User: The target is a DNA-binding protein from Cryobacterium.

Target sequence: MSNAEHGTDNDAGGSSTSPGTNEAGSTGTGGTQTGGTEAIVPVPHAAGQSSEQRARKAEQESRLQLLRSKAAVARSEVDAMAAMRLDPETLEDLLINATPSEAARLRKSEHAISERVAEARARADAAEAEYEQAVLDEFDEAER

Starting nanobody, numbered sequentially along the chain: EVQLVESGGGLVQAGGSLRLSCVASGITLEGAFLAWYRQPPGNERDWVATILGSNTAYADSVKGRFTVSRDNAKNTLYLQMNSLEPEDTATYYCWDFERQIWGQGTLVTVSS

Structure prediction before any mutation:
């Protein structure tokens, strides 16, 4: 007796369900820094220290603030660059009424803007990673 | 040397009208891919209107009130702004998509 009709699409299944392999649609890169940019690293404990320890800590805090500021500026450049793109509905409206030559020019200019956004995003990701590494180094140093 | 220079901004009452100009030098605007953007105080630049050939497109917030046009003889891009609202207060910039250049901007202030 063959299962002619119910191609069982569904093995909705119980114990054979793999836990959370959630790469569906994922880029799979582990380098995303999403959501980490707003965290303020707490100031390390600073009580009762010599003037040399206070000066060293102040220099480290200044370095962390510089890196945090660099990262914030780089992220704001991403937003500024992205604002130059036409939204999808506007782009579609222009393409519908464009000659083939105009359509090619429009796609080229939108691609160029998208490349600039990608470059700005890479710079922001790198600056954020540098800041995060410096934070980790600070914690390691504080445990000494 | 390519330059875009905006003018025609100023203070205007709500409900009023204003026409902005963007004069190009070093390039011919006929057939160019051009736009108007605006930057409200404390915000990023927002797209307002685009012209490519005879085709135009507008942001929803300005449709029916703003008109982009080009005078090829004067090598000038225009933005006619009617029924102005306080939310239209911004510095207005013209933009050349293909050359990726901005003008210096012209300030429009709409008082209520």
């Amino acid at each position: 007796m063959s299962n002619a009709e119910h191609g069982t699409d569904n093995d909705a299944g119980g114990s054979s369900t793999s836990p959370g392999t959630n790469e569906a649609g994922s880029t799979g890169t582990g380098g995303t820094q999403t959501g980490g940019t707003e965290a303020i690293v707490p100031v390390p404990h600073a009580a009762g220290q010599s003037s040399e320890q206070r000066a060293r800590k102040a220099e480290q805090e200044s370095r962390l603030q510089l890196l945090r500021s660099k990262a914030a500026v780089a992220r704001s450049e991403v937003d500024a660059m992205a604002a130059m793109r036409l939204d999808p509905e506007t782009l579609e409206d222009l393409l519908i009424n464009a000659t083939p030559s105009e359509a090619a020019r429009l796609r080229k200019s939108e691609h160029a803007i998208s490349e600039r956004v990608a470059e700005a995003r890479a710079r922001a990701d790198a600056a954020e990673a540098e800041y995060e590494q410096a934070v980790l180094d600070e914690f390691d140093e504080a445990e000494r | 040397e390519v330059q875009l220079v905006e003018s025609g901004g100023g203070l205007v009452q709500a409900g009023g009208s204003l026409r902005l100009s963007c004069v190009a030098s070093g390039i011919t605007l006929e057939g160019a891919f051009l736009a108007w953007y605006r930057q409200p105080p404390g915000n990023e630049r927002d797209w307002v209107a685009t012209i490519l050939g005879s085709n135009t497109a507008y942001a929803d917030s300005v449709k029916g009130r703003f008109t982009v046009s080009r005078d090829n003889a004067k090598n000038t891009l225009y933005l006619q702004m009617n029924s102005l609202e306080p939310e239209d207060t911004a510095t207005y910039y013209c933009w050349d998509f293909e050359r990726q250049i901005w003008g210096q901007g012209t300030l429009v202030t709409v008082s209520s």

All structures and binding outcomes here are predictions, with no experimental measurements behind them.

The first candidate is G31Y/A32S/N55Q/F97Y. In the binder's CDR1, the G31 backbone hydrogen-bonds to target R105, which A32 only grazes. N55 in CDR2 hydrogen-bonds to the backbone of target N97, and F97 in CDR3 rests against target L86 and I113. Should this set be avoided?

Model: Yes, predicted binding drops sharply. No reliable pose emerges, so there are no new contacts to read, and no single substitution can be blamed. The starting sequence remains the working design.

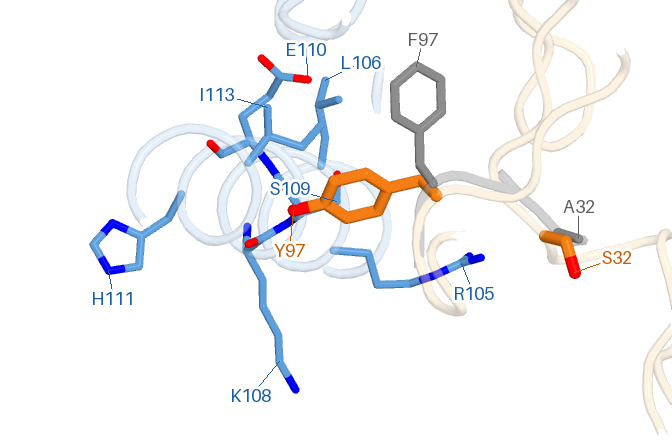
F97Y and A32S are laid onto the earlier pose near target R105, S109 and I113, with old side chains gray, new ones orange and target residues blue. Each close-up shows one of several predicted models, with close polar atoms joined by dashes; the text counts only contacts that most of the models share.

User: Binder L52, in CDR2, lies against target E102. Is L52N likely to strengthen binding?

Model: No, it probably weakens it greatly, and the binder can no longer be placed with confidence. Asparagine is close to leucine in size but polar, which suggests that this position needs a nonpolar side chain.

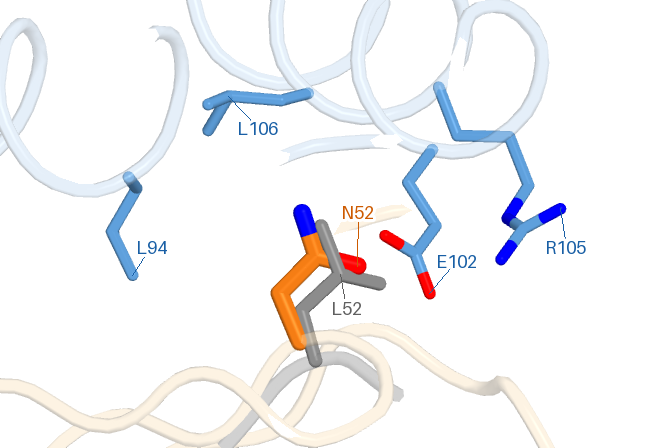
L52N is shown with target L94, E102, R105 and L106.

User: Binder L52 meets target E102, and G53 just brushes it. N55 bonds to target N97, while F97 covers target L86 and I113. What happens to binding with L52I/G53F/N55D/F97I?

Model: It probably deteriorates. I52 and D55 settle against target L94 and F53 reaches target E102, but the bond to target N97 disappears, and I97 only skims target S109 and I113. Binder W47 and A57 also lose their hydrophobic contacts. The losses may outweigh the gains, though the four effects cannot be separated.

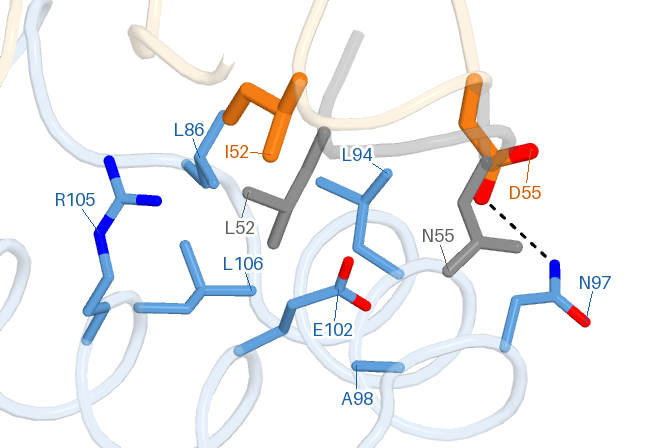
N55D and L52I are shown with target L94, N97, E102 and L106.

User: Next is A32G/L52H/A57V/F97N. Binder A32 grazes target R105, L52 meets target E102, A57 touches target L94, and F97 lies on target L86 and I113. Verdict?

Model: Strongly detrimental in the prediction, with no dependable pose. Putting polar side chains at both 52 and 97 may strip away useful packing, in keeping with L52N, but this candidate isolates neither.

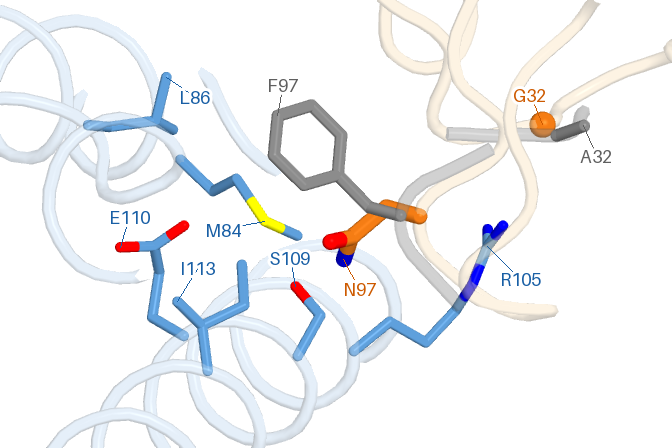
F97N and A32G are laid onto the earlier pose beside target L86, R105, S109 and I113.

User: Would A32G alone, removing a methyl group from a binder residue that hardly reaches target R105, tighten or loosen the grip?

Model: Tighten it, according to the prediction. G32 still makes only glancing contact with target R105, but neighboring binder F33 gains contact with target L86. A small adjustment of CDR1 may let that ring sit better. A32G enters the working design.

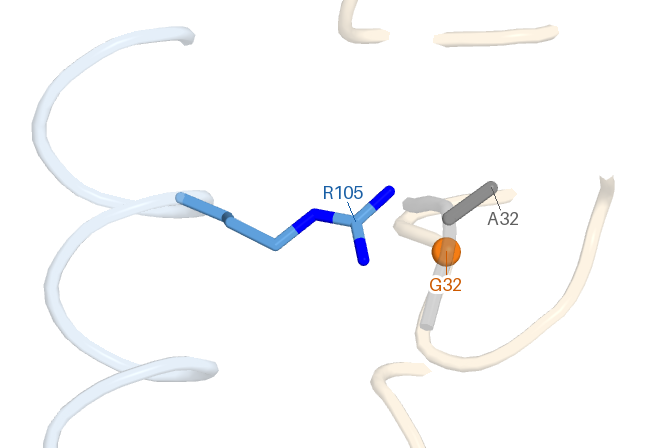
A32G is shown near target R105, with the old binder laid onto the new pose.

User: Binder G53, in CDR2, is just within reach of target E102. Should G53R be avoided?

Model: Yes, computed binding falls steeply. R53 lies against target E102 and forms a salt bridge with it, so the contacts do not explain the loss. The loop may depend on glycine's small size or backbone freedom, which would also fit the poorer candidate containing G53F.

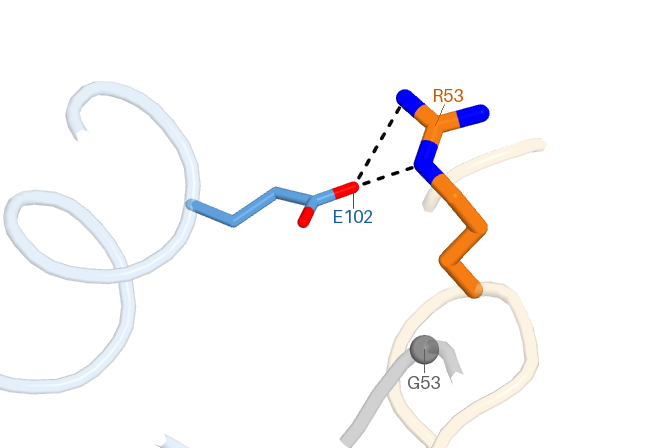
G53R is shown with target E102.

User: The next binder residue, S54, also only brushes target E102. Is S54W likely to strengthen binding?

Model: No, it probably weakens it a great deal. W54 makes no more than fleeting contact with target E102, and the binder's pose shifts. The large ring seems to disturb the fit without finding a surface to bury itself against.

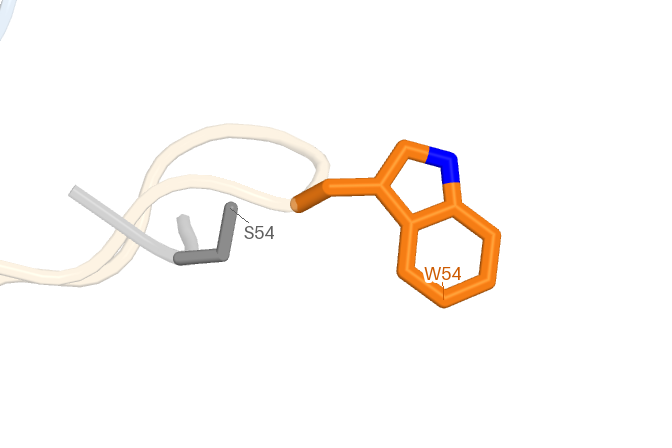
S54W is shown with no target residue close enough to be drawn.

User: In the working design, T50 touches target L86 and L94, S54 grazes target E102, N55 lies against target L94 and N97, and F97 rests on target L86. What happens when the binder carries T50F/S54Y/N55Y/F97Q?

Model: Binding probably deteriorates. F50 and Y55 keep the same partners, Y54 finds no steady one, and Q97 hydrogen-bonds to target S109 and E110 while touching I113. The pose moves, and binder F33 and W47 both leave target L86. Three new aromatic rings may be too much bulk for CDR2, although no substitution is tested separately here.

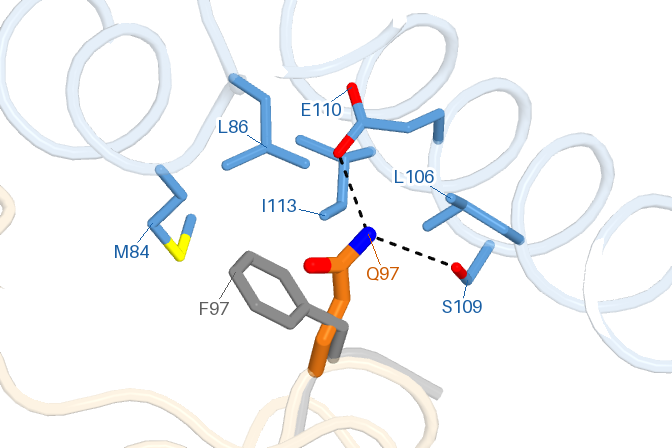
F97Q is shown with target L86, S109, E110 and I113.

User: Binder F33, in CDR1, spans target L86, L106 and S109. Verdict on F33L?

Model: Neutral, as predicted. Of those partners, L33 keeps only target L106. Binder Y37 also loses its hydrogen bond to the target M84 backbone, and W47 its contact with target L86. Since these losses bring no evident penalty, the ring appears dispensable. The working design keeps F33.

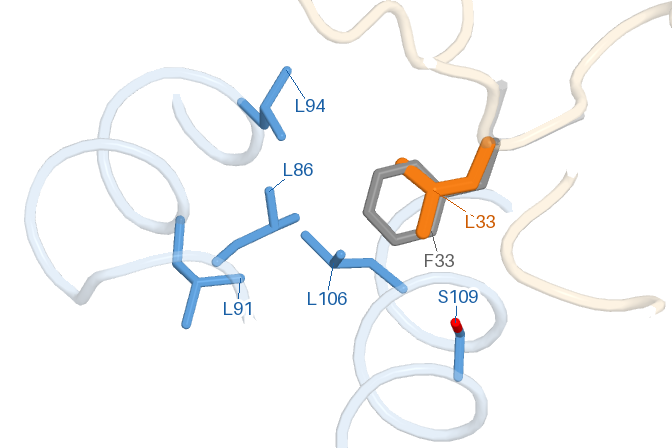
F33L is shown with target L86, L94, L106 and S109.

User: Binder W95, in CDR3, presses against target M84. Would W95M tighten or loosen the grip?

Model: It is expected to loosen it. M95 still touches target M84, while binder Y37 gains a bond to the target A83 backbone and Q100 reaches target M84 and I113. Those contacts do not account for the decline. Perhaps the broad, rigid tryptophan fills the space better than flexible methionine.

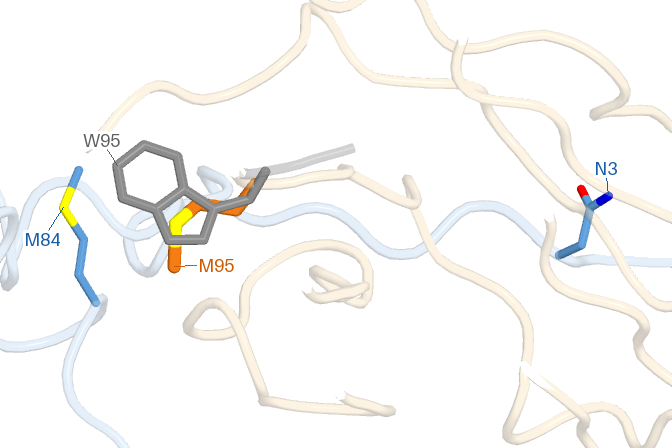
W95M is shown with target M84 and N3.

User: Binder A57, in CDR2, touches only target L94. Should A57E be avoided?

Model: No, it boosts predicted binding. E57 extends along target T90, D93 and L94, and binder Q100 gains contact with target I113. The longer side chain probably adds enough packing to offset placing its negative charge near target D93. A57E joins A32G in the working design.

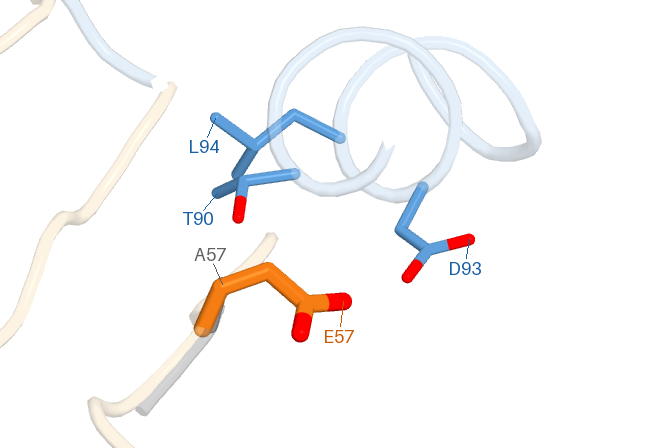
A57E is shown with target T90, D93 and L94.

User: Binder G32 and S54 lightly touch target R105 and E102, respectively. E57 lies along target T90, D93 and L94, and E98 in CDR3 forms a salt bridge with target R105. Is G32H/S54R/E57Q/E98T likely to strengthen binding?

Model: No, it probably weakens it severely, leaving no trustworthy pose. Threonine cannot preserve the salt bridge to target R105, which is one plausible cause, but any of the other substitutions could contribute.

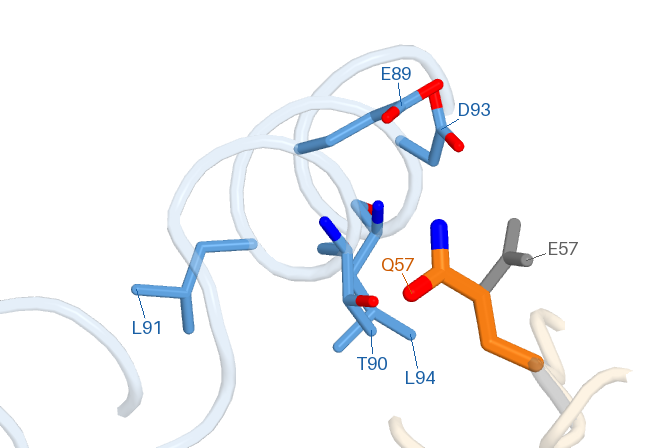
E57Q is laid onto the earlier pose beside target T90, D93 and L94.

User: Binder G31 hydrogen-bonds to target R105 through its backbone. What happens to binding with G31N?

Model: It probably deteriorates. N31 keeps that bond, and binder N55 regains one to the target N97 backbone. However, binder F33 and T50 lose contact with target L86, and L52 with target L94. In this setting, replacing glycine may nudge the loops away from the hydrophobic surface.

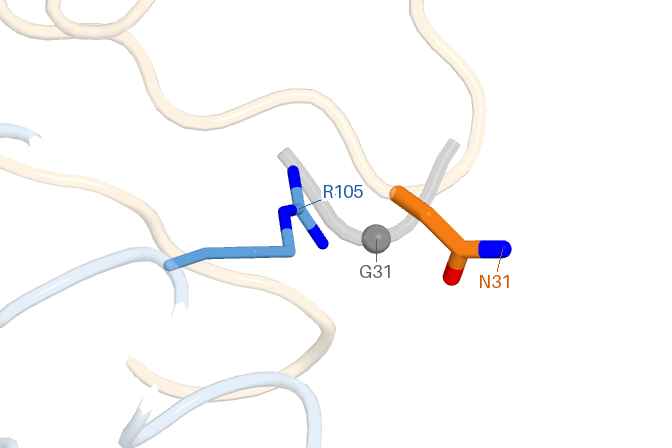
G31N is shown with target R105.

User: Now consider G31N/G32T/F33I/F97R. Binder G31 bonds to target R105, G32 grazes it, F33 covers target L86, L106 and S109, and F97 rests on target L86. Verdict?

Model: Beneficial, by prediction. R97 stretches across target L86, L106, S109 and I113, hydrogen-bonds to target S109 and the M84 backbone, and forms a salt bridge with target E110. I33 sits against target R105 and L106, while N31 keeps the backbone bond and T32 stays peripheral. Binder Y37 and N55 gain bonds to the target backbone, though N55 loses one to target E102.

Arginine plausibly suits this site because its long stem can cross the hydrophobic surface while its charged tip reaches polar partners. Still, the gain belongs to the whole set, which includes a substitution, G31N, that is unfavorable alone. All four enter the working design.

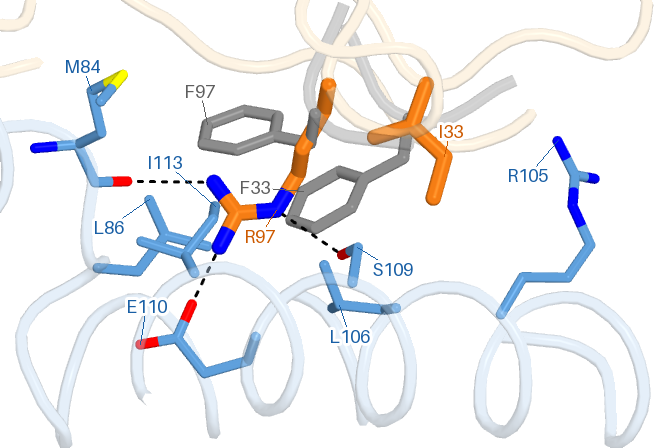
F97R and F33I are shown with target M84, L86, R105, L106, S109, E110 and I113.

User: Binder N31 bonds to target R105, I33 meets target R105 and L106, N55 bonds to the target N97 backbone, and E57 covers target T90, D93 and L94. Would N31D/I33F/N55Q/E57A tighten or loosen the grip?

Model: Loosen it considerably, in the prediction. D31 keeps the backbone bond, but F33 touches only target L106 and A57 only target L94. Q55 trades the bond to target N97 for one to target E102, and binder T50 and L52 both lose target L94. Thinner packing along that helix is a likely cause, consistent with the earlier benefit of A57E. The working design is unchanged.

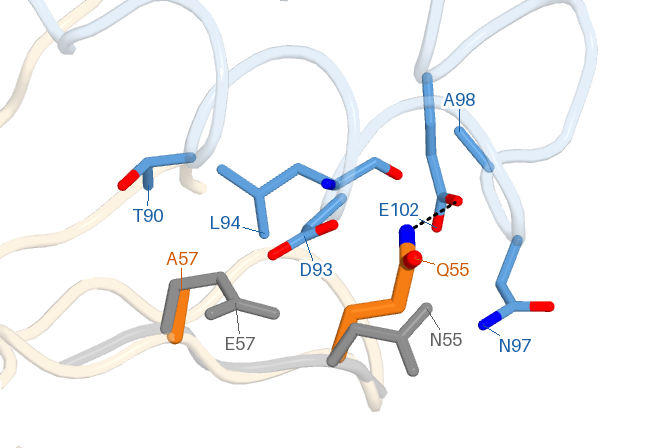
N55Q and E57A are shown with target T90, D93, L94, N97 and E102.

User: Which design comes out best overall?

Model: The one carrying G31N/A32T/F33I/A57E/F97R relative to the start. Its predicted binding is far better than the starting nanobody's, and its interface is modelled with moderate confidence.

Final sequence: EVQLVESGGGLVQAGGSLRLSCVASGITLENTILAWYRQPPGNERDWVATILGSNTEYADSVKGRFTVSRDNAKNTLYLQMNSLEPEDTATYYCWDRERQIWGQGTLVTVSS

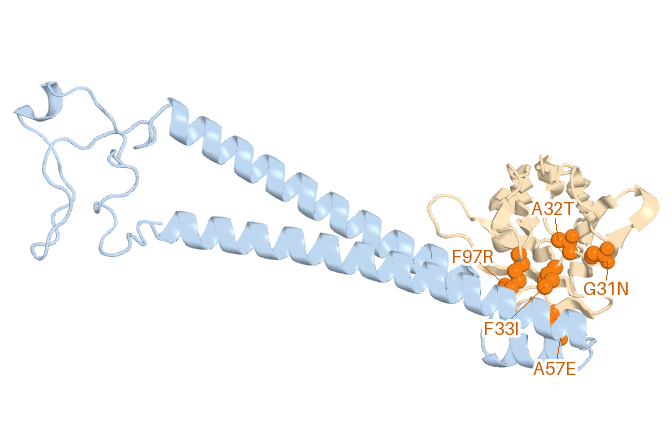
The whole final complex is shown with the target pale blue, the binder pale orange and the side chains that differ from the start as orange spheres.

User: What does this target want from a binder?

Model: The predictions favor covering the hydrophobic surface formed by target M84, L86, L94, L106 and I113 while pairing with the polar groups around it. In CDR3, that means tryptophan at 95 against target M84 and, together with the CDR1 substitutions, arginine at 97 reaching target S109 and E110. Binder E98 pairs with target R105, and Q100 with target R116, though neither is tested alone. Framework Y37, W47 and W102, never varied, add contacts around target M84 and L86.

In CDR2, the predictions favor leucine at 52, glycine at 53, a small residue at 54 and glutamate at 57 along target T90, D93 and L94, with binder N55 retained to bond to the target backbone. In CDR1, position 31 holds target R105 through its backbone, and position 33 accepts a hydrophobic side chain with or without a ring.

They argue against a polar residue at 52, bulky side chains at 53 or 54, methionine at 95 and G31N on its own. Charge matching alone is a poor guide here: a new salt bridge to target E102 accompanies much weaker predicted binding, whereas a glutamate that adds packing is favored even beside target D93.